# Designing an antibody Fv against a tyrosine–tRNA ligase C-terminal domain

An arginine, set in a loop between a glutamate and a valine-proline-aspartate stretch, is the most distinctive residue of this site. The target is the tyrosine–tRNA ligase SYY-like C-terminal domain-containing protein of an Acidimicrobiales bacterium. All structures and binding changes here come from computation, not from the bench.

Target sequence: MELSRRRSFSADALDADDSLVDVLAQTGLCSSRGDARRTLAGGGIRINGERVPDGMTALPSGSAVDGRFVLLQKGKRQRHLLIID

Starting design: VH: QVQLQESGPGLVKPSETLSLTCTVSGGSISISNYYWGWIRQPPGKGLEWIGSIDYRGGAYYNPSLKSRVTISVDTSKNQFSLKMNSMTAADTAVYYCARGWGSDGDDDDPSAPSGFYYWGQGTLVTVSS VL: QSALTQPPSVSGAPGQRVAISCTGSSANINADNSVHWYQQLPRTAPKLLIYGSSLRVSGVPDRFSGSQSGTSASLVITGLQPEDEADYFCQSRDTSGARVVFGTGTKVTVL

A model of the two together, with the target as the first chain:
């Protein structure tokens, strides 16, 4: 899938409370913030291939590959490449 | 939120069997993508993974300990347990239970945990003659 | 394969930078096997700081950072504080995913 949508995500928002929950909903990887919280609690989200432990609701600083790219995954097949400005 | 608490005897005689139980609260032990582990630390020394189990009973063990270790899960009690046979003074350690998160692999490929986020407070087990 | 190698100790004055290496074989540390870092304060359980080699746990100060290159990983603490005095352990798995492997541990001393 081509990344035809640029999702502007400020580096200043990294580490903010619920920023991972928010971005999972905003990208449509999860259908809602509630879906994002339930999916995270069940271990269904990966950042750059690593499963996110329960209790992590912020998109951590250090997640951007080459300072710009974060790969978010839900389950086996759903993924979204987030671009950090 | 998930909390883990170790329970069991603090003193074990040489050659006897250690039995520890970890009680899970604030969440269910019957959850996919998480693994229930035992880690120990001799006083003043490093961490040693003993083994881990998923809620279906699939277990992985440290090969150096595997011959004398059994980990089990009791989903009806929201608990998992460690049995370690033939205890010696070298087994004196703080024993931790912990919840680990799943591997990078497919859901169909069970493995040892990637790492551990929720830990019990630990319980000291002394092996003394 | 039995343990990841870490220096036994490092030290620094408040405000300084310290780095802790974690060295394994290609069977432990590689592109498919990340490294996690734990802080252990005296008489407490280990606390996860960094997972996936560079992902900071929520609430961990940004003066802690992690990286991985080749068969090694590194934890860096900048702006060293007295409360950072603790033992630090790295951890990975073997390539088969069958076992968990901890590092030998590093004591950080704040001078």
């Amino acid at each position: 899938m081509e990344l035809s949508r640029r999702r502007s995500f400020s580096a200043d928002a990294l580490d903010a409370d619920d920023s991972l929950v928010d971005v999972l909903a905003q990208t449509g990887l999860c259908s809602s913030r509630g879906d994002a919280r339930r999916t995270l609690a069940g271990g269904g989200i990966r950042i750059n291939g690593e499963r996110v432990p329960d209790g992590m609701t912020a998109l951590p600083s250090g997640s951007a590959v080459d300072g710009r790219f974060v790969l978010l995954q839900k389950g086996k097949r759903q993924r979204h490449l987030l671009i950090i400005d | 939120q998930v909390q883990l608490q170790e329970s069991g005897p603090g003193l074990v005689k040489p050659s006897e069997t250690l039995s520890l139980t970890c009680t899970v609260s604030g969440g269910s032990i019957s959850i996919s993508n998480y693994y229930w582990g035992w880690i120990r630390q001799p006083p003043g020394k490093g961490l040693e993974w003993i083994g881990s189990i998923d809620y279906r009973g699939g277990a992985y063990y440290n090969p150096s300990l595997k011959s004398r270790v059994t980990i089990s899960v009791d989903t009806s009690k929201n608990q998992f347990s460690l049995k370690m046979n033939s205890m010696t003074a070298a087994d004196t350690a703080v024993y931790y239970c912990a919840r680990g998160w799943g591997s990078d692999g497919d859901d169909d490929d069970p493995s040892a945990p990637s790492g551990f986020y929720y830990w019990g407070q630990g319980t000291l087990v002394t092996v003394s003659s | 394969q039995s343990a990841l190698t870490q220096p036994p100790s490092v030290s620094g004055a408040p405000g300084q930078r310290v780095a802790i290496s974690c060295t394994g074989s290609s069977a432990n540390i590689n592109a498919d096997n990340s490294v996690h870092w734990y802080q252990q304060l005296p008489r407490t359980a280990p606390k996860l700081l960094i997972y996936g080699s560079s992902l900071r746990v929520s609430g961990v100060p940004d003066r802690f950072s992690g990286s991985q290159s080749g068969t090694s990983a590194s934890l860096v603490i900048t702006g060293l504080q007295p409360e950072d005095e603790a033992d630090y352990f790295c951890q990975s798995r073997d390539t088969s995913g069958a076992r968990v492997v901890f590092g030998t541990g590093t004591k950080v001393t704040v001078l």

Binder residues carry HC (heavy chain) or LC (light chain), and unprefixed residues are the target's. Numbering is sequential along each chain. Each trial builds on, and is compared with, the best design so far.

## Trial 1: HC S32D, LC Y51E

The HC S32D, LC Y51E variant is predicted to lose much of its affinity. HC Ser32 only grazes Gly42, whereas framework residue LC Tyr51 rests against Glu50, Pro53 and Met56. The variant has no reliable placement, but trading a ring for a negative charge beside Glu50 is a plausible cause.

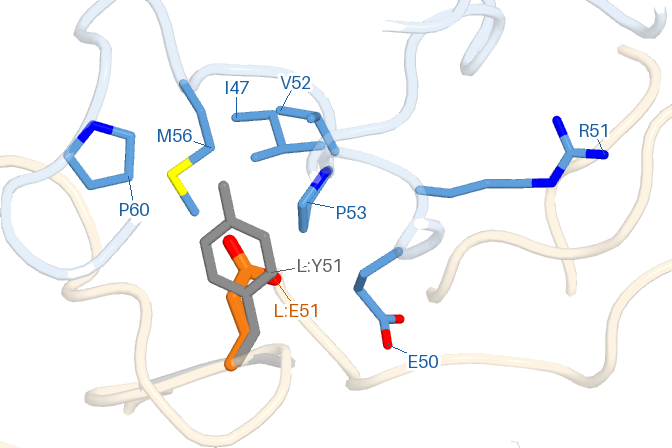
LC Y51E laid onto the earlier pose near Glu50, Pro53 and Met56, with the old side chain gray, the new one orange and target residues blue. These views use one predicted model apiece and draw its polar contacts as dashes; the description keeps to bonds found in a majority of the models.

## Trial 2: HC S114Y, LC Y51I

Upon HC S114Y and LC Y51I, the modelled complex forms less readily. In CDR-H3, HC Tyr114 engages Arg51 in place of the serine's hydrogen bond to Glu50, and HC Trp101 also loses its bond to Glu50. LC Ile51 keeps Pro53 but gives up Glu50 and Met56. Poorer coverage of Glu50 may explain the decline.

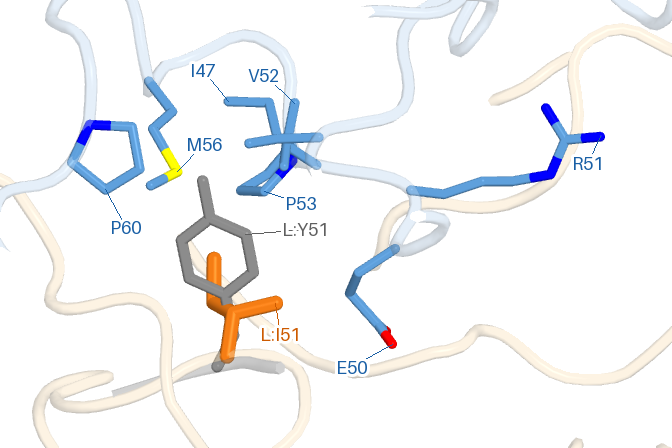
LC Y51I with Glu50, Pro53 and Met56.

## Trial 3: HC I31K, HC Y34H

In silico, the HC I31K, HC Y34H variant's affinity improves over the best design so far. In CDR-H1, HC Ile31 only brushes Ala41 and Gly42, while the lysine forms a salt bridge with Asp54. HC His34 gives up the tyrosine's contacts with Ala41 through Gly43 but hydrogen-bonds to Asp54. Both swaps suit an acidic partner, and they carry forward together.

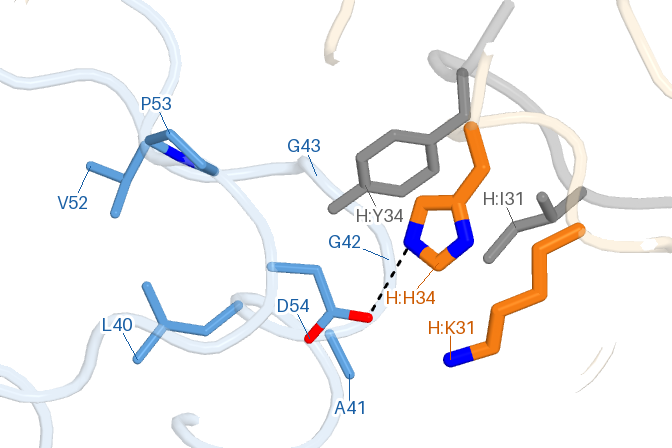
HC Y34H and HC I31K with Ala41, Gly42 and Asp54.

## Trial 4: HC W101V, HC Y117R

HC W101V with HC Y117R makes predicted binding far weaker. In CDR-H3, HC Trp101 lies against Arg51 and Pro53 and hydrogen-bonds to Glu50 and the Arg51 backbone, while HC Tyr117 covers Pro53 and Met56. No dependable pose emerges, perhaps because both rings leave Pro53 at once.

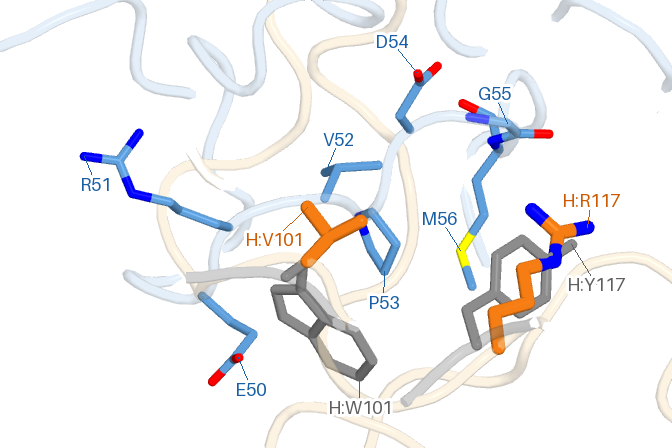
HC W101V and HC Y117R laid onto the earlier pose near Glu50, Arg51, Pro53 and Met56.

## Trial 5: HC S103K, LC S58V

The HC S103K, LC S58V variant loses considerable predicted affinity. LC Val58 gains packing against Ala58, and HC Lys103, like the serine, scarcely reaches Arg51. Elsewhere, the bridge from HC Lys31 to Asp54 disappears. That loss, or a positive charge near Arg51, could be responsible.

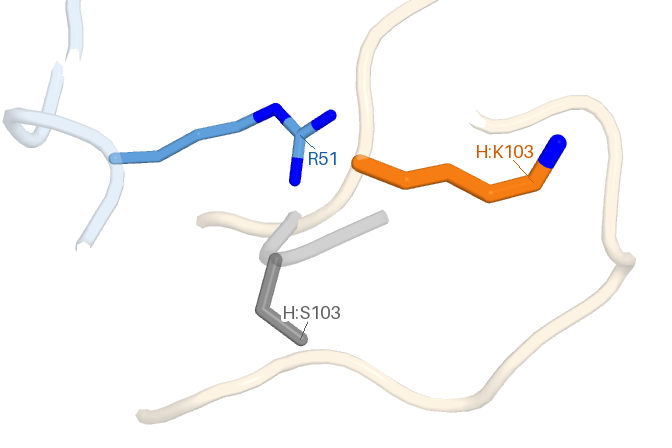
HC S103K near Arg51, with the old binder laid onto the new pose.

## Trial 6: HC Y117F, HC Y118E, LC G52K

Upon HC Y117F, HC Y118E and LC G52K, the complex is expected to form much less readily. Phenylalanine preserves the ring that meets Pro53 and Met56, but HC Glu118 introduces an acid near Asp54, and LC Lys52 adds bulk where glycine skims Glu50. The pose is uncertain and the causes cannot be separated.

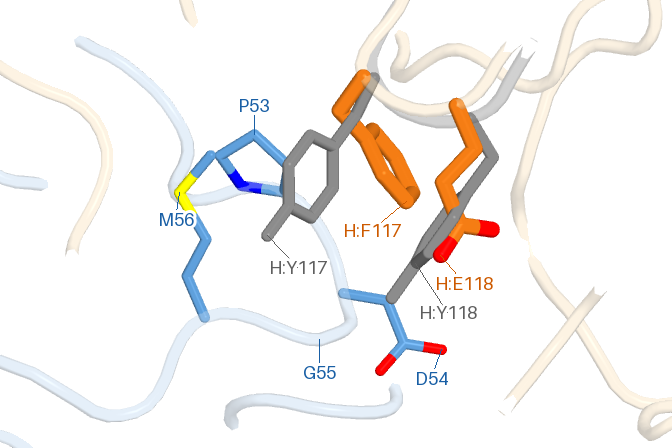
HC Y117F and HC Y118E laid onto the earlier pose near Pro53, Asp54 and Met56.

## Trial 7: HC Y117N, LC G52S

In silico, the affinity of the HC Y117N, LC G52S variant declines sharply. Asparagine offers little nonpolar surface for Pro53 and Met56, and serine adds a side chain close to Glu50. Either might matter, but there is no trustworthy pose to inspect.

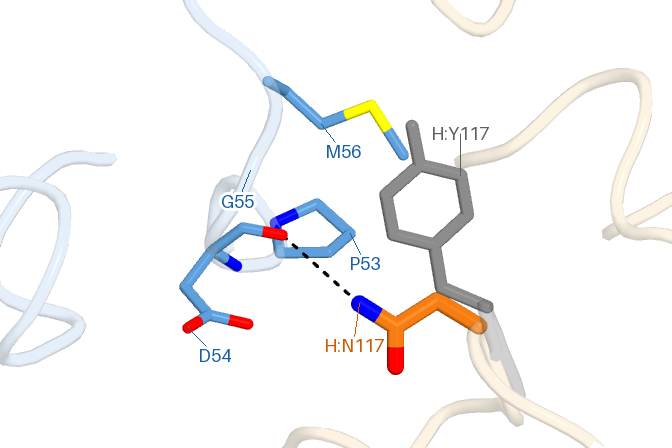
HC Y117N with Pro53 and Met56.

## Trial 8: HC R99N, HC D107Q

HC R99N with HC D107Q makes computed binding much weaker. In CDR-H3, HC Arg99 hydrogen-bonds to the Asp54 backbone, while HC Asp107 has no stable partner at this stage. The variant finds no convincing placement, possibly because asparagine lacks the arginine's reach and charge.

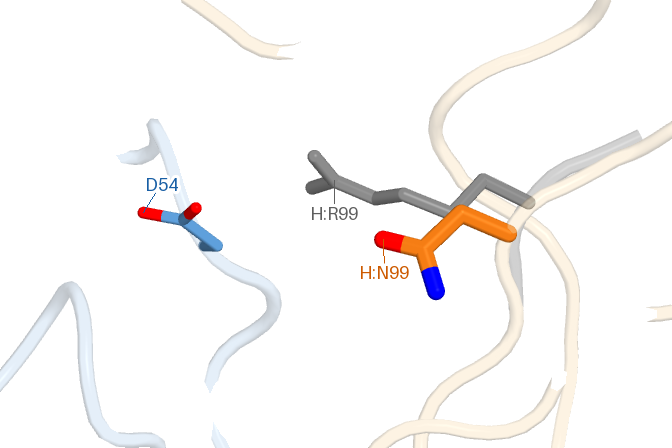
HC R99N with Asp54.

## Trial 9: HC D54S, LC N30G

The HC D54S, LC N30G variant gains predicted affinity, and both swaps carry forward. Neither position, in CDR-H2 and CDR-L1 respectively, holds a steady target contact before or after. Elsewhere, HC Lys31 settles against Asp54, and HC Asn33 shifts its hydrogen bond from the Ala41 backbone to that of Gly42 and meets Arg51. The benefit appears indirect.

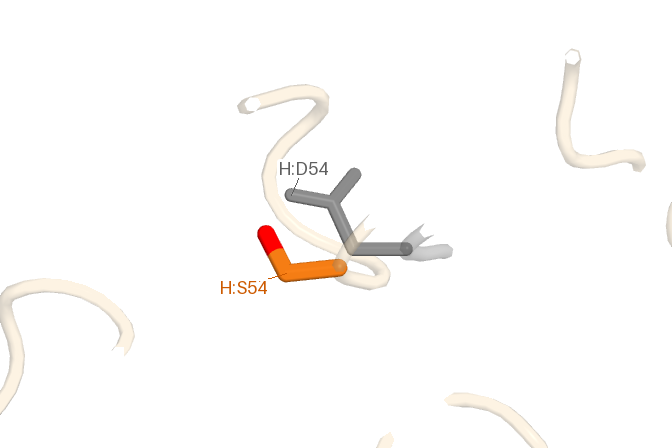
HC D54S, with no target residue close enough to draw.

## Trial 10: HC G102Y, HC S103G, LC L55V

Upon HC G102Y, HC S103G and LC L55V, the modelled complex forms far less readily. Tyrosine adds bulk near Arg51, glycine removes the hydroxyl that now bonds to it, and valine shortens a side chain resting on Ile47, Pro60 and Ser63. Without a reliable pose, disruption of CDR-H3 is only a guess.

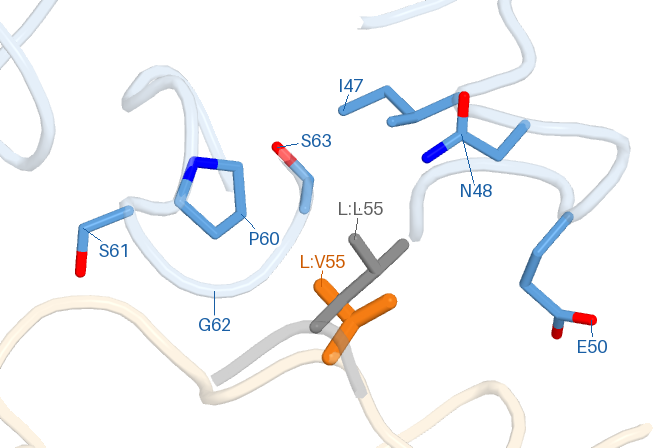
LC L55V with Ile47, Pro60 and Ser63.

## Trial 11: HC D107E, LC G52S

In silico, the HC D107E, LC G52S variant's affinity falls well below that of the best design so far. HC Asp107 now bridges to Arg51, whereas the longer glutamate merely grazes Lys76. LC Ser52 gains packing against Glu50, and LC Arg56 loses packing against Ser61. Keeping the charge seems insufficient to keep the bridge.

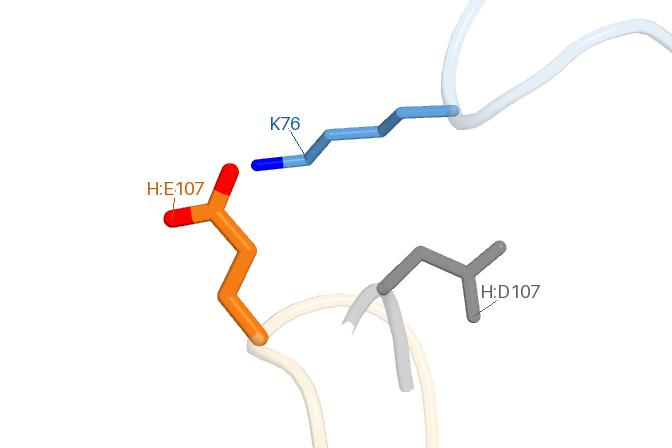
HC D107E near Lys76, with the old binder laid onto the new pose.

## Trial 12: HC S32V, HC N33R, LC Y51A

HC S32V, HC N33R and LC Y51A together make predicted binding far weaker, leaving no credible pose. HC Ser32 skims Gly42 and Gly43, while HC Asn33 bonds to the Gly42 backbone and touches Gly43 and Arg51. An arginine there could repel Arg51, and LC Ala51 cannot replace the ring over Glu50, Pro53 and Met56.

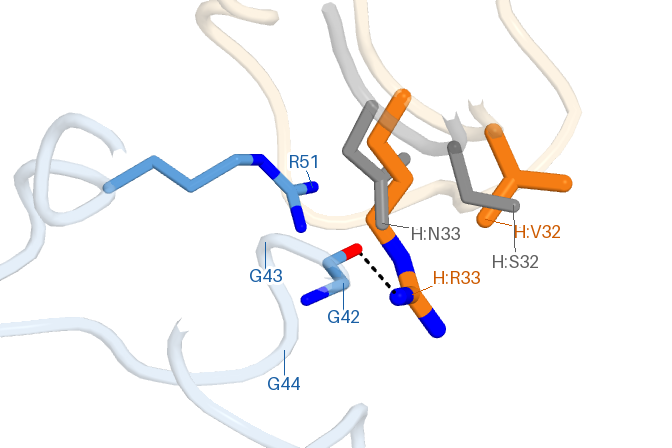
HC N33R and HC S32V with Gly42, Gly43 and Arg51.

## Trial 13: HC K31R, HC S32Y, HC D107S

The HC K31R, HC S32Y, HC D107S variant is predicted to lose affinity. HC Arg31 keeps the lysine's Asp54 bridge and Ala41 backbone bond but not its packing, and HC Tyr32 hardly reaches Gly42. HC Ser107 trades the Arg51 bridge for a backbone bond to Lys76. HC Asp108 takes over that bridge, but HC Asn33 and HC Ser103 let go of Arg51, which may contribute to the loss.

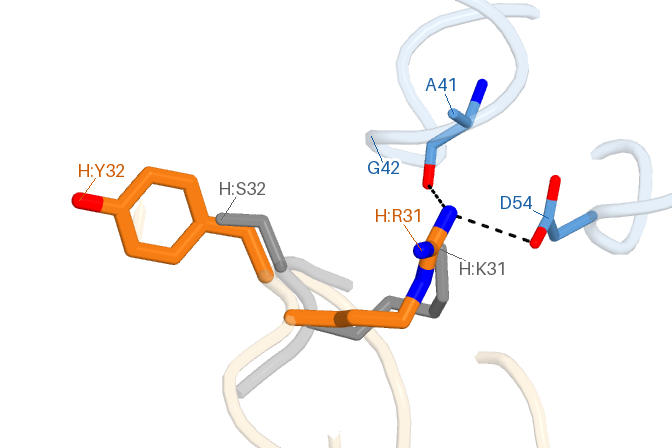
HC K31R and HC S32Y with Ala41, Gly42 and Asp54.

## Trial 14: HC W101V, LC S34P

Upon HC W101V and LC S34P, the complex is expected to form much less readily, and its pose is unresolved. HC Trp101 and LC Ser34, in CDR-L1, both hydrogen-bond to Glu50, which neither new side chain can do. Valine probably also leaves Arg51 and Pro53 poorly covered.

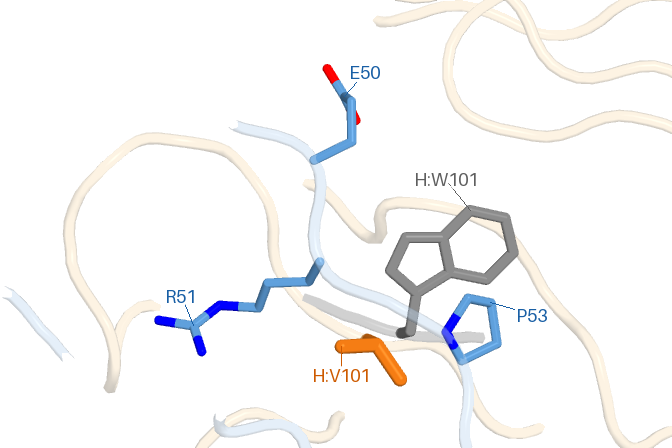
HC W101V with Glu50, Arg51 and Pro53.

## Trial 15: HC D109E, LC L55G, LC V57I

In silico, the HC D109E, LC L55G, LC V57I variant's affinity improves, and the swaps are kept. HC position 109 has no steady contact either way. In CDR-L2, LC Gly55 gives up the leucine's packing on Ile47, Pro60 and Ser63, and LC Ile57 touches Met56 less than the valine does. New packing appears elsewhere: HC Ser32 on Gly42, HC Arg99 on Asp54 and LC His36 on Glu50. Removing bulk may let the Fv seat more closely, though no swap is tested alone.

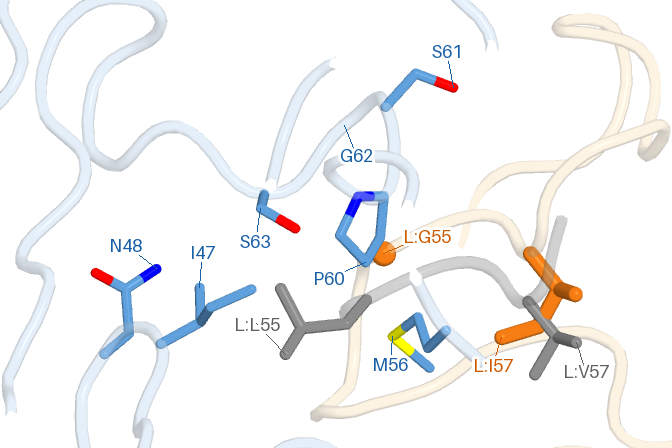
LC L55G and LC V57I with Ile47, Met56, Pro60 and Ser63.

## Trial 16: HC D108Q, HC Y118I

HC D108Q with HC Y118I makes computed binding much weaker. Glutamine reduces the salt bridge between HC Asp108 and Arg46 to a hydrogen bond, and HC Ile118 loses the tyrosine's light touch on Asp54 and Gly55. HC Arg99 gains a bridge to Asp54, but packing on Gly42 and Val52 slips. The lost charge pair is a plausible contributor.

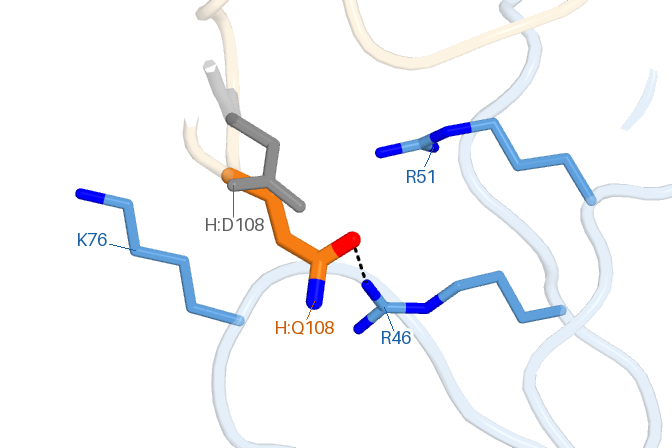
HC D108Q with Arg46, Arg51 and Lys76.

## The best design and what the target wants

The best design overall comes from trial 15, with a confidently modelled interface and far stronger predicted binding than the start. It carries HC I31K, Y34H, D54S and D109E, plus LC N30G, L55G and V57I.

Final design: VH: QVQLQESGPGLVKPSETLSLTCTVSGGSISKSNHYWGWIRQPPGKGLEWIGSISYRGGAYYNPSLKSRVTISVDTSKNQFSLKMNSMTAADTAVYYCARGWGSDGDDDEPSAPSGFYYWGQGTLVTVSS VL: QSALTQPPSVSGAPGQRVAISCTGSSANIGADNSVHWYQQLPRTAPKLLIYGSSGRISGVPDRFSGSQSGTSASLVITGLQPEDEADYFCQSRDTSGARVVFGTGTKVTVL

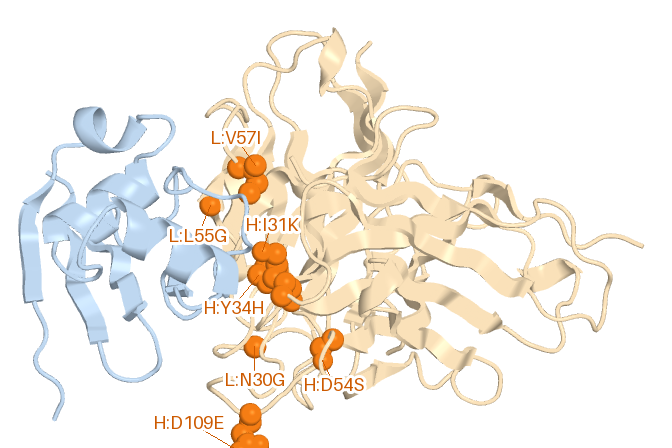
The final complex, with the target pale blue, the binder pale orange and side chains that differ from the start as orange spheres.

The predictions favor aromatic cover over the target's loop from Glu50 to Met56, supplied by HC Trp101, HC Tyr117 and LC Tyr51. Around these rings, they favor matched charges: HC Lys31, HC His34 and HC Arg99 at Asp54, HC Asp107 at Arg51, and HC Asp108 at Arg46. Small polar side chains complete the fit, with HC Ser114 and LC Ser34 bonding to Glu50, HC Ser103 to Arg51, and HC Asn33 to the Gly42 backbone. LC Ser54 and LC Arg56 hold Gly62 and Ser61, with glycine tolerated between them.

Since every trial combines swaps, the cautions are inferences. The predictions disfavor replacing the central rings, placing like charges near Glu50, Arg51 or Asp54, lengthening or neutralizing the aspartates that meet the target's arginines, and enlarging HC Ser32 or LC Gly52.